# Fitting a minibinder to the exonuclease VII small subunit

The surface this binder covers is a long, mostly helical stretch of the exodeoxyribonuclease VII small subunit from a Bdellovibrionales bacterium. It presents leucine, isoleucine and phenylalanine side chains, interspersed with lysines. The binder has 69 residues and lays two helices along it.

Target sequence: MAQAAKKDASFEKNFQMLEKLSNELQDNKVSIDELVPRIKEALGAIKVCKNVLKQTKSQLSEIGREFEEIETEFDSEEDNVEE

Starting binder: SESSSESFEEAERELDEMDSELDRAVDRIIELLTEIADEVSSGKPDDVKEPIEEVASYLKALLELLKPN

Folding the sequences together gives this model.
């Protein structure tokens, strides 16, 4: 279920940006002059990923509610029909 | 079925946990940026290596959490 959020195009794009920055920081490829702007981009990317997770959770809650309605309706129809 | 209902609830808890970890990471990265800014302002650019490595470590931990399975 959380993997659906991870497959979102915005999520994937921002994940790749975070990965690139993490690697560049480890390799000492980010100068001090670039550091603040690059980390601000990373915080923005994290915010996008959070928003995708929130949207996915909301969608998942709706689907779960709909699925429970279908199961309840199916169980009631099954009992009524067979009696 | 109960299996389907429990699966949705588990996924919601996983998403909440990921959201909480992202919030903590953001707070920590902001702290590290403040430390980096203070060290640069004090003329101690060599002292920024450790906080930069810590930011990279937090990003790597987040990437593992966010990584598709």
């Amino acid at each position: 279920m959380a993997q659906a959020a991870k497959k979102d195009a915005s999520f994937e794009k921002n994940f790749q940006m975070l990965e690139k920055l993490s690697n560049e920081l480890q390799d000492n490829k980010v100068s001090i002059d670039e550091l603040v702007p690059r980390i601000k981009e990373a915080l923005g990317a994290i915010k996008v990923c959070k928003n995708v997770l929130k949207q996915t959770k909301s969608q998942l809650s709706e689907i779960g509610r709909e699925f429970e309605e279908i199961e309840t309706e199916f169980d009631s129809e099954e009992d009524n029909v067979e009696e | 079925s109960e299996s389907s209902s429990e699966s949705f609830e588990e996924a919601e808890r996983e998403l909440d946990e990921m959201d909480s970890e992202l919030d903590r990471a953001v707070d920590r990265i902001i702290e590290l940026l403040t430390e980096i800014a203070d060290e640069v302002s004090s003329g101690k650019p060599d002292d920024v290596k450790e906080p930069i490595e810590e930011v990279a470590s937090y990003l790597k931990a987040l990437l593992e959490l966010l990584k598709p399975n």

All structures and outcomes here come from computation, not experiment. Each variant is made from the running best, initially the starting binder, and compared with it. Edits always refer to binder positions.

## Variant 1

What does E12M do in the first helix?

Prediction: The edit is neutral. Binder Glu12 rests against target Leu60 and Ser61 and hydrogen-bonds to the serine. Methionine gives up that bond but adds contact with target Lys57, which may compensate. The edit is not kept.

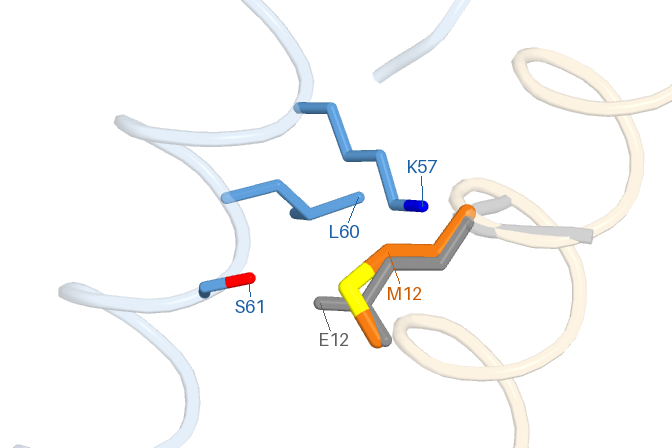
E12M beside target Lys57, Leu60 and Ser61, with the old side chain gray, the new one orange and target residues blue. These views use one predicted model apiece and draw its polar contacts as dashes; only those that persist from model to model count as bonds in the text.

## Variant 2

How does F8Y/D16E, also in the first helix, fare?

Prediction: It ranks about the same and is set aside. Tyrosine keeps binder Phe8's contacts with target Leu60, Ile63 and Phe67, but not Gly64. Glutamate still touches target Lys57, though without the salt bridge made by binder Asp16.

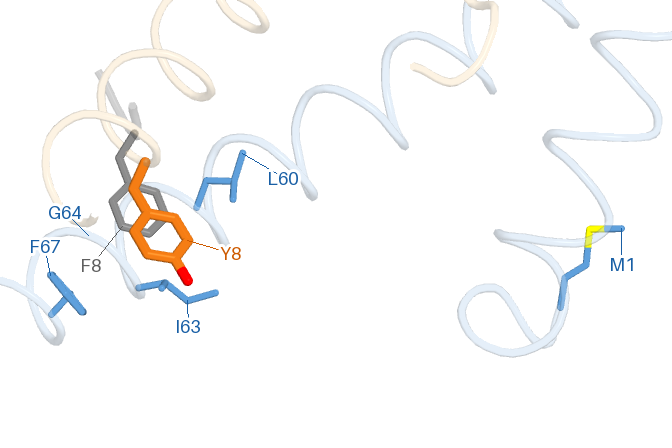
F8Y among target Met1, Leu60, Ile63, Gly64 and Phe67.

## Variant 3

What follows from P45W/E53H in the second helix?

Prediction: The pair is neutral and is not kept. Tryptophan lies against target Ile32, which binder Pro45 only grazes. Binder Glu53 has no lasting partner, whereas histidine hydrogen-bonds to target Asn28 and the backbone of Gln26. These added contacts bring no net predicted gain.

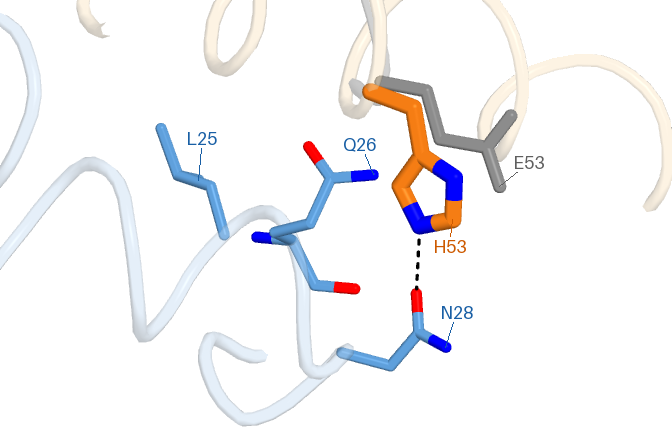
E53H near target Leu25, Gln26 and Asn28.

## Variant 4

Does S1G/S5E, at the binder's N-terminus, matter?

Prediction: It comes out level, and the running best stands. Neither serine holds a steady contact with the target, nor does the new glycine. Binder Glu5 sits near the like charge of target Glu71, with no evident net penalty.

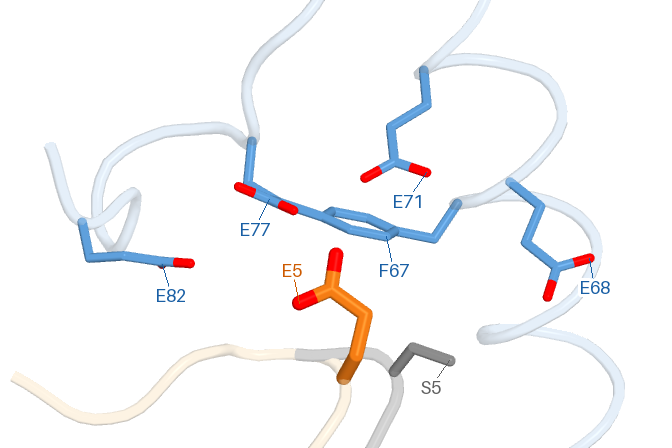
S5E with target Phe67, Glu68, Glu71, Glu77 and Glu82.

## Variant 5

What is the effect of E14D in the first helix?

Prediction: The ranking hardly moves, and the edit is dropped. Binder Glu14 leans on target Ala2, which the shorter aspartate scarcely reaches. That contact appears to contribute little.

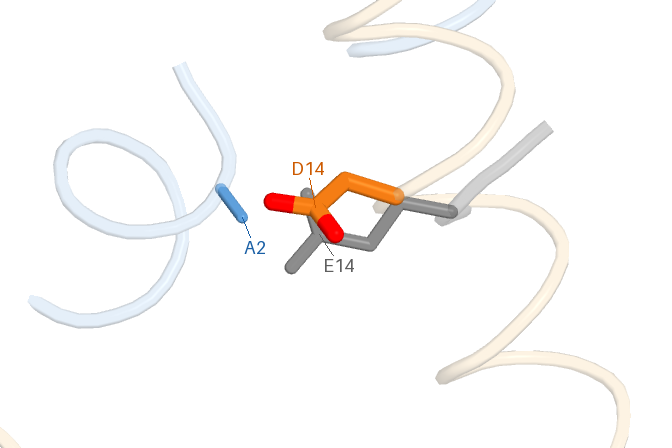
E14D next to target Ala2.

## Variant 6

How does E12I/L62F, with an edit in each helix, compare?

Prediction: It ranks alongside the running best and is not adopted. Like methionine, isoleucine at binder position 12 trades the hydrogen bond to target Ser61 for contact with Lys57. Binder Leu62 touches target Ile46, while phenylalanine finds no stable partner. A gain at one site could mask a loss at the other.

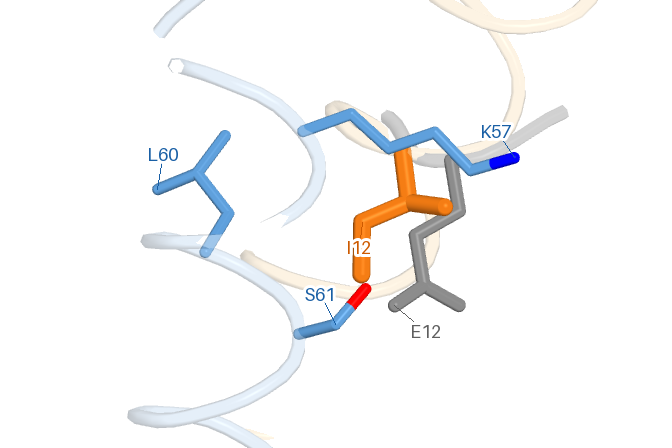
E12I beside target Lys57, Leu60 and Ser61.

## Variant 7

What does L63V do late in the second helix?

Prediction: This is a far better predicted binder, and it becomes the running best. Valine meets the same target residues as leucine: Phe15, Leu18 and Glu19. Elsewhere, binder Ala56 gains a backbone hydrogen bond to target Gln26, while some packing is lost, including binder Ile52 against target Leu25. These contacts do not explain so large a gain. Possibly the smaller nonpolar side chain lets the helix settle more comfortably.

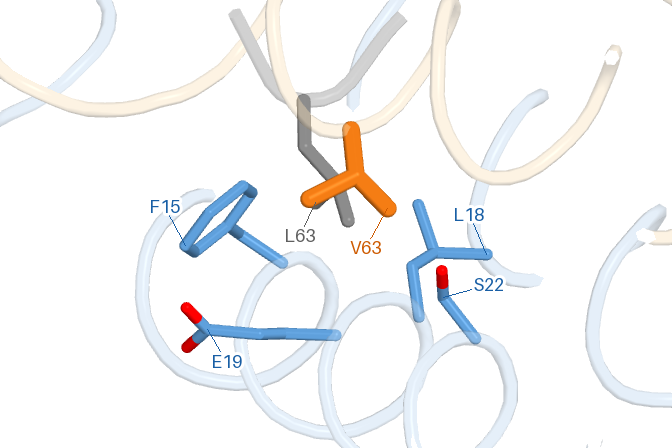
L63V with target Phe15, Leu18, Glu19 and Ser22.

## Variant 8

How does D16A in the first helix turn out?

Prediction: It ranks worse and is discarded. Alanine still touches target Lys57 but cannot form the salt bridge of binder Asp16, and contacts with target Ala2 and Gln3 disappear elsewhere. Glutamate also lacked the bridge in variant 2, yet that pair of edits was neutral. Keeping a negative charge near the lysine may therefore matter more than the bridge itself.

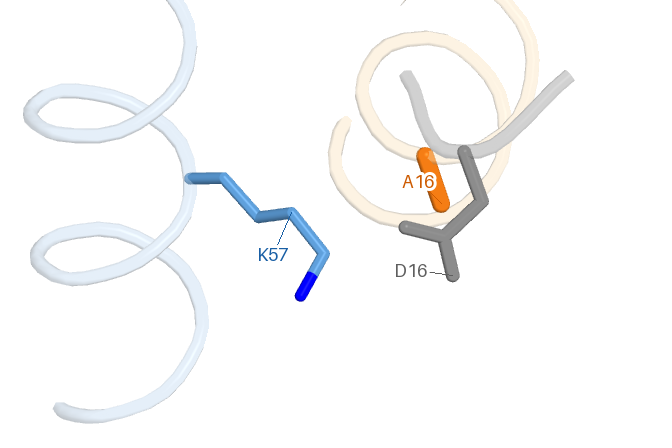
D16A facing target Lys57.

## Variant 9

What comes of I52V in the second helix?

Prediction: The variant comes out ahead and is the new running best. Both side chains touch target Leu35, so the visible changes lie elsewhere. Binder Asp19, Ile29 and Pro45 gain packing against target Lys50, Leu43 and Ile32, respectively, while binder Ala56 loses its bond to target Gln26. Removing one carbon may let the helices seat better.

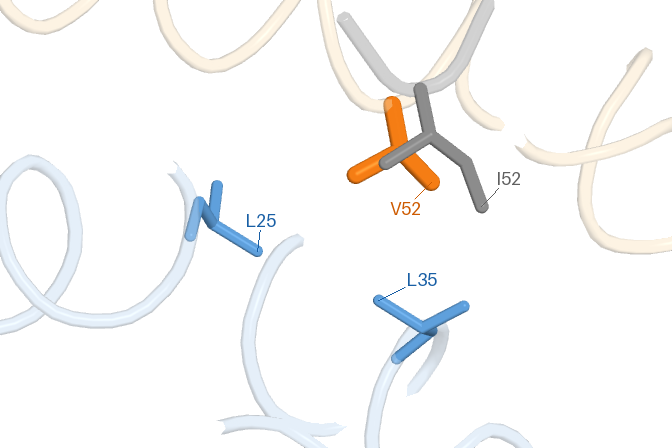
I52V near target Leu25 and Leu35.

## Variant 10

What happens with V63R in the second helix?

Prediction: It is a far poorer predicted binder, so valine stays. Arginine keeps contact with target Phe15 and Glu19 and adds a hydrogen bond to Asn23, but loses Leu18. A long, charged side chain probably fits this partly nonpolar site badly. The order of valine, then leucine, then arginine suggests a preference for compact, nonpolar residues.

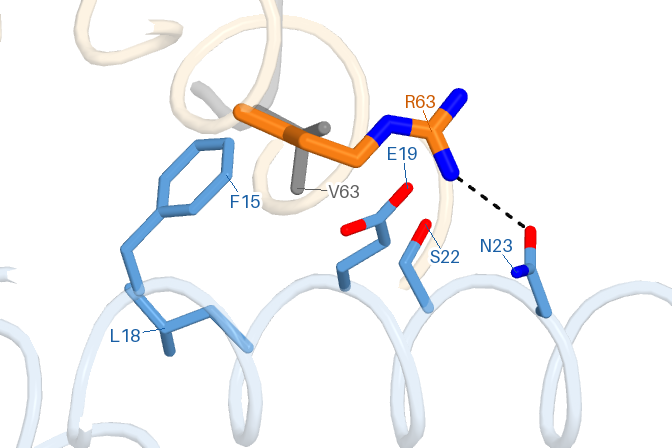
V63R with target Phe15, Leu18, Glu19, Ser22 and Asn23.

## Variant 11

Does K67A, in the binder's C-terminal loop, make a difference?

Prediction: The edit is neutral and is not retained. Alanine preserves both binder Lys67's backbone hydrogen bond to target Lys6 and its contact with target Phe15. Neither seems to need the long, charged side chain.

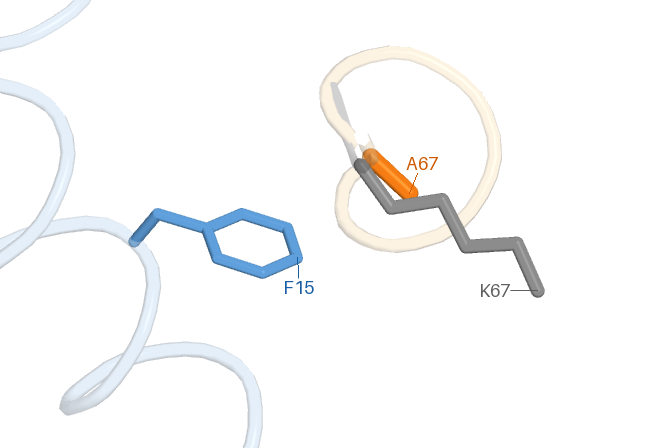
K67A beside target Phe15.

## Variant 12

How does V26Y/V40I in the first helix fare?

Prediction: The pair is beneficial, and both edits enter the running best. Binder Val26 touches target Ile46, while the larger tyrosine also reaches Leu43 and Lys47. Isoleucine at binder position 40 rests on target Ile32, as valine does. Binder Leu22 also gains contact with target Leu53. Fuller nonpolar coverage may help, but this variant cannot show which edit is responsible.

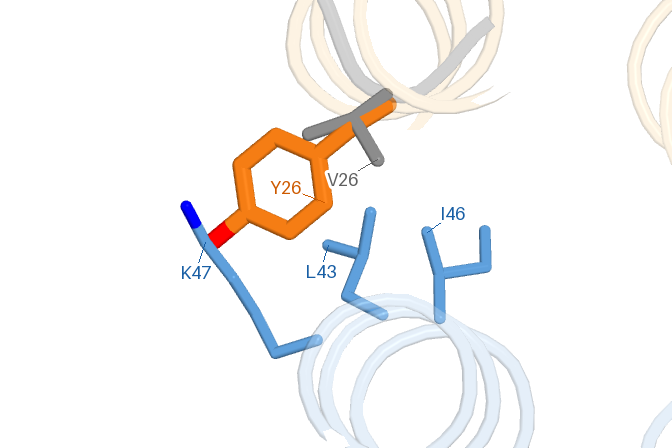
V26Y against target Leu43, Ile46 and Lys47.

## Variant 13

What does P68Q do in the C-terminal loop?

Prediction: It comes out behind, and proline stays. Binder Pro68 lies against target Phe15, whereas glutamine makes no lasting contact. Binder Leu65 also loses its backbone hydrogen bond to target Lys6, and a new salt bridge from binder Lys67 to target Glu19 does not rescue the variant. Proline's rigid, nonpolar ring may help hold the loop against the target.

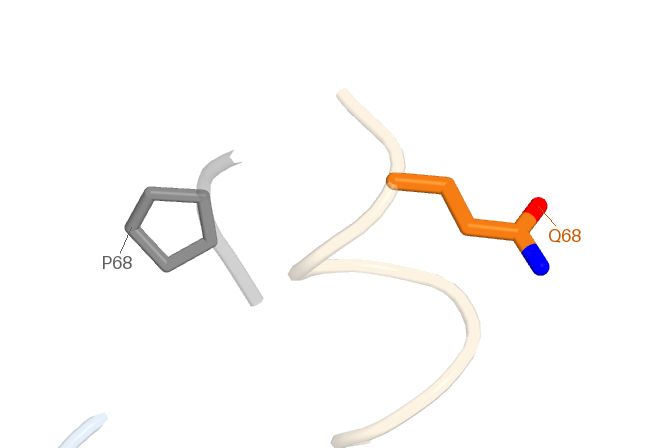
P68Q, with the old binder overlaid on the new pose and no target residue near enough to draw.

## Variant 14

What is the effect of N69F at the binder's C-terminus?

Prediction: It ranks about the same and is left out. Binder Asn69 only brushes target Gln3 and Lys6, while phenylalanine settles against target Phe11, Leu53 and Thr56. That nonpolar site suits an aromatic ring, but losses elsewhere, including the bond from binder Leu65 to target Lys6, may offset it.

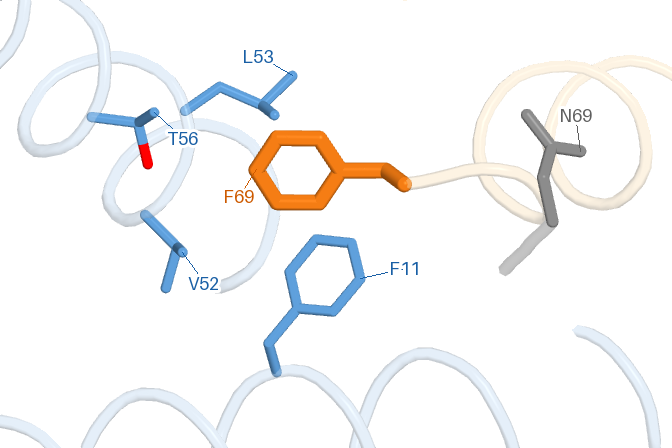
N69F with target Phe11, Val52, Leu53 and Thr56, the old binder overlaid on the new pose.

## Variant 15

How does E12M fare in the first helix of the current running best?

Prediction: It is again neutral and is not kept. Methionine retains target Leu60 and exchanges the hydrogen bond to Ser61 for contact with Lys57. Binder Phe8 loses its contacts with target Ile63 and Phe67. The polar bond at position 12 appears replaceable.

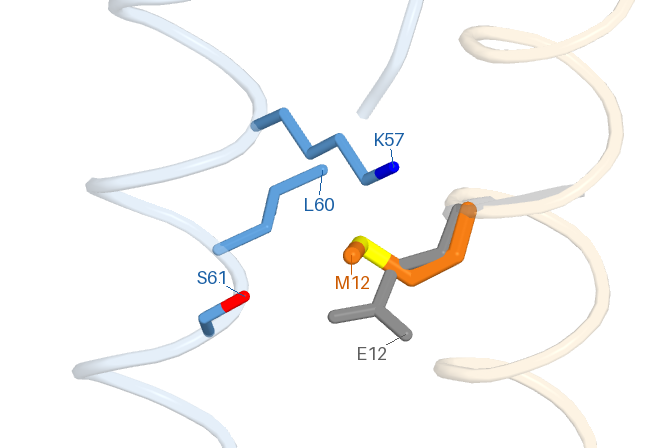
E12M near target Lys57, Leu60 and Ser61.

## Variant 16

What results from S4P/N69F, at opposite ends of the binder?

Prediction: The variant comes out even and is not adopted. Proline touches target Phe67, as binder Ser4 does. Binder Phe69 meets target Phe11, Val52, Leu53 and Thr56, well beyond asparagine's faint contacts, while the first helix loses some packing on target Ala2 and Leu60.

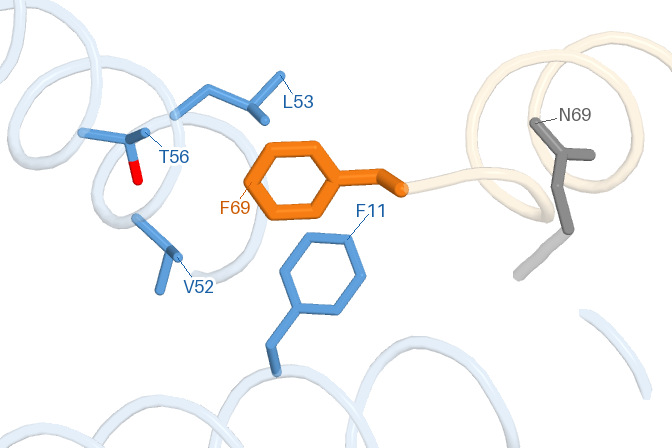
N69F among target Phe11, Val52, Leu53 and Thr56, the old binder overlaid on the new pose.

## Variant 17

How does F8I/N69F, in the first helix and terminal loop, compare?

Prediction: It is a comparable predicted binder, so the running best stands. Isoleucine keeps binder Phe8's contacts with target Leu60, Ile63 and Phe67 but loses Gly64. Binder Phe69 again reaches target Phe11, Leu53 and Thr56. Since N69F alone is neutral, position 8 seems not to require an aromatic ring.

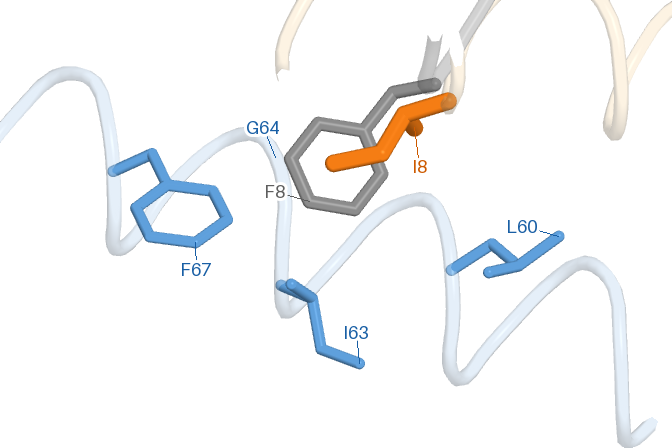
F8I with target Leu60, Ile63, Gly64 and Phe67.

## Variant 18

What does Y26A do in the first helix?

Prediction: The edit is neutral, and tyrosine is retained. Binder Tyr26 covers target Leu43, Ile46 and Lys47, whereas alanine just grazes the first two. The ring therefore looks dispensable. This hints that V40I contributed to the gain in variant 12, although that edit is never tested alone.

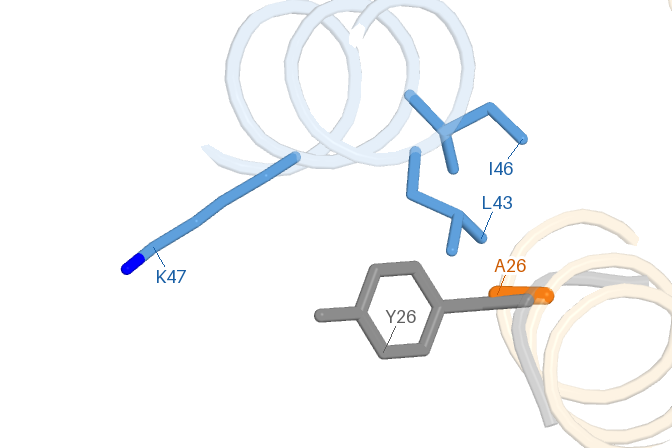
Y26A beside target Leu43, Ile46 and Lys47.

## The best design overall

Variant 12 is the overall best, carrying V26Y/V40I/I52V/L63V. It is a far better predicted binder than the starting design, and its interface is modelled with confidence.

Final binder: SESSSESFEEAERELDEMDSELDRAYDRIIELLTEIADEISSGKPDDVKEPVEEVASYLKALVELLKPN

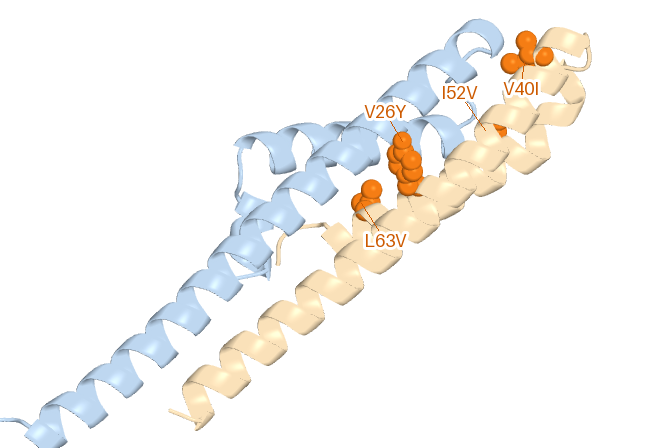
The final complex, with the target pale blue, the binder pale orange and side chains that differ from the start as orange spheres.

## What this target wants from a binder

The predictions favor a long nonpolar face with compact side chains at particular points. The clearest is binder position 63, where valine against target Phe15 and Leu18 ranks far above both leucine and arginine. Valine is also favored over isoleucine at position 52, beside target Leu25 and Leu35.

In the model, binder Phe8, Leu15, Met18, Leu22, Leu33, Ile40, Leu59 and Leu66 supply much of the remaining nonpolar face, though most are never varied. Position 8 appears to accept tyrosine or isoleucine against target Leu60, Ile63 and Phe67.

The predictions also favor an acidic residue at binder position 16, facing target Lys57, and proline at 68, against target Phe15. Binder Asp19 and Asp23 form modelled salt bridges with target Lys50, but their importance is untested. Positions 12, 14, 26, 67 and 69 tolerate the substitutions tried.

The changes to avoid, by these predictions, are a long, charged residue at 63, loss of the negative charge at 16, and replacing the proline at 68 with glutamine. Adding bulk merely to make more contacts brings no dependable predicted gain, and both single edits that improve the ranking make a side chain smaller.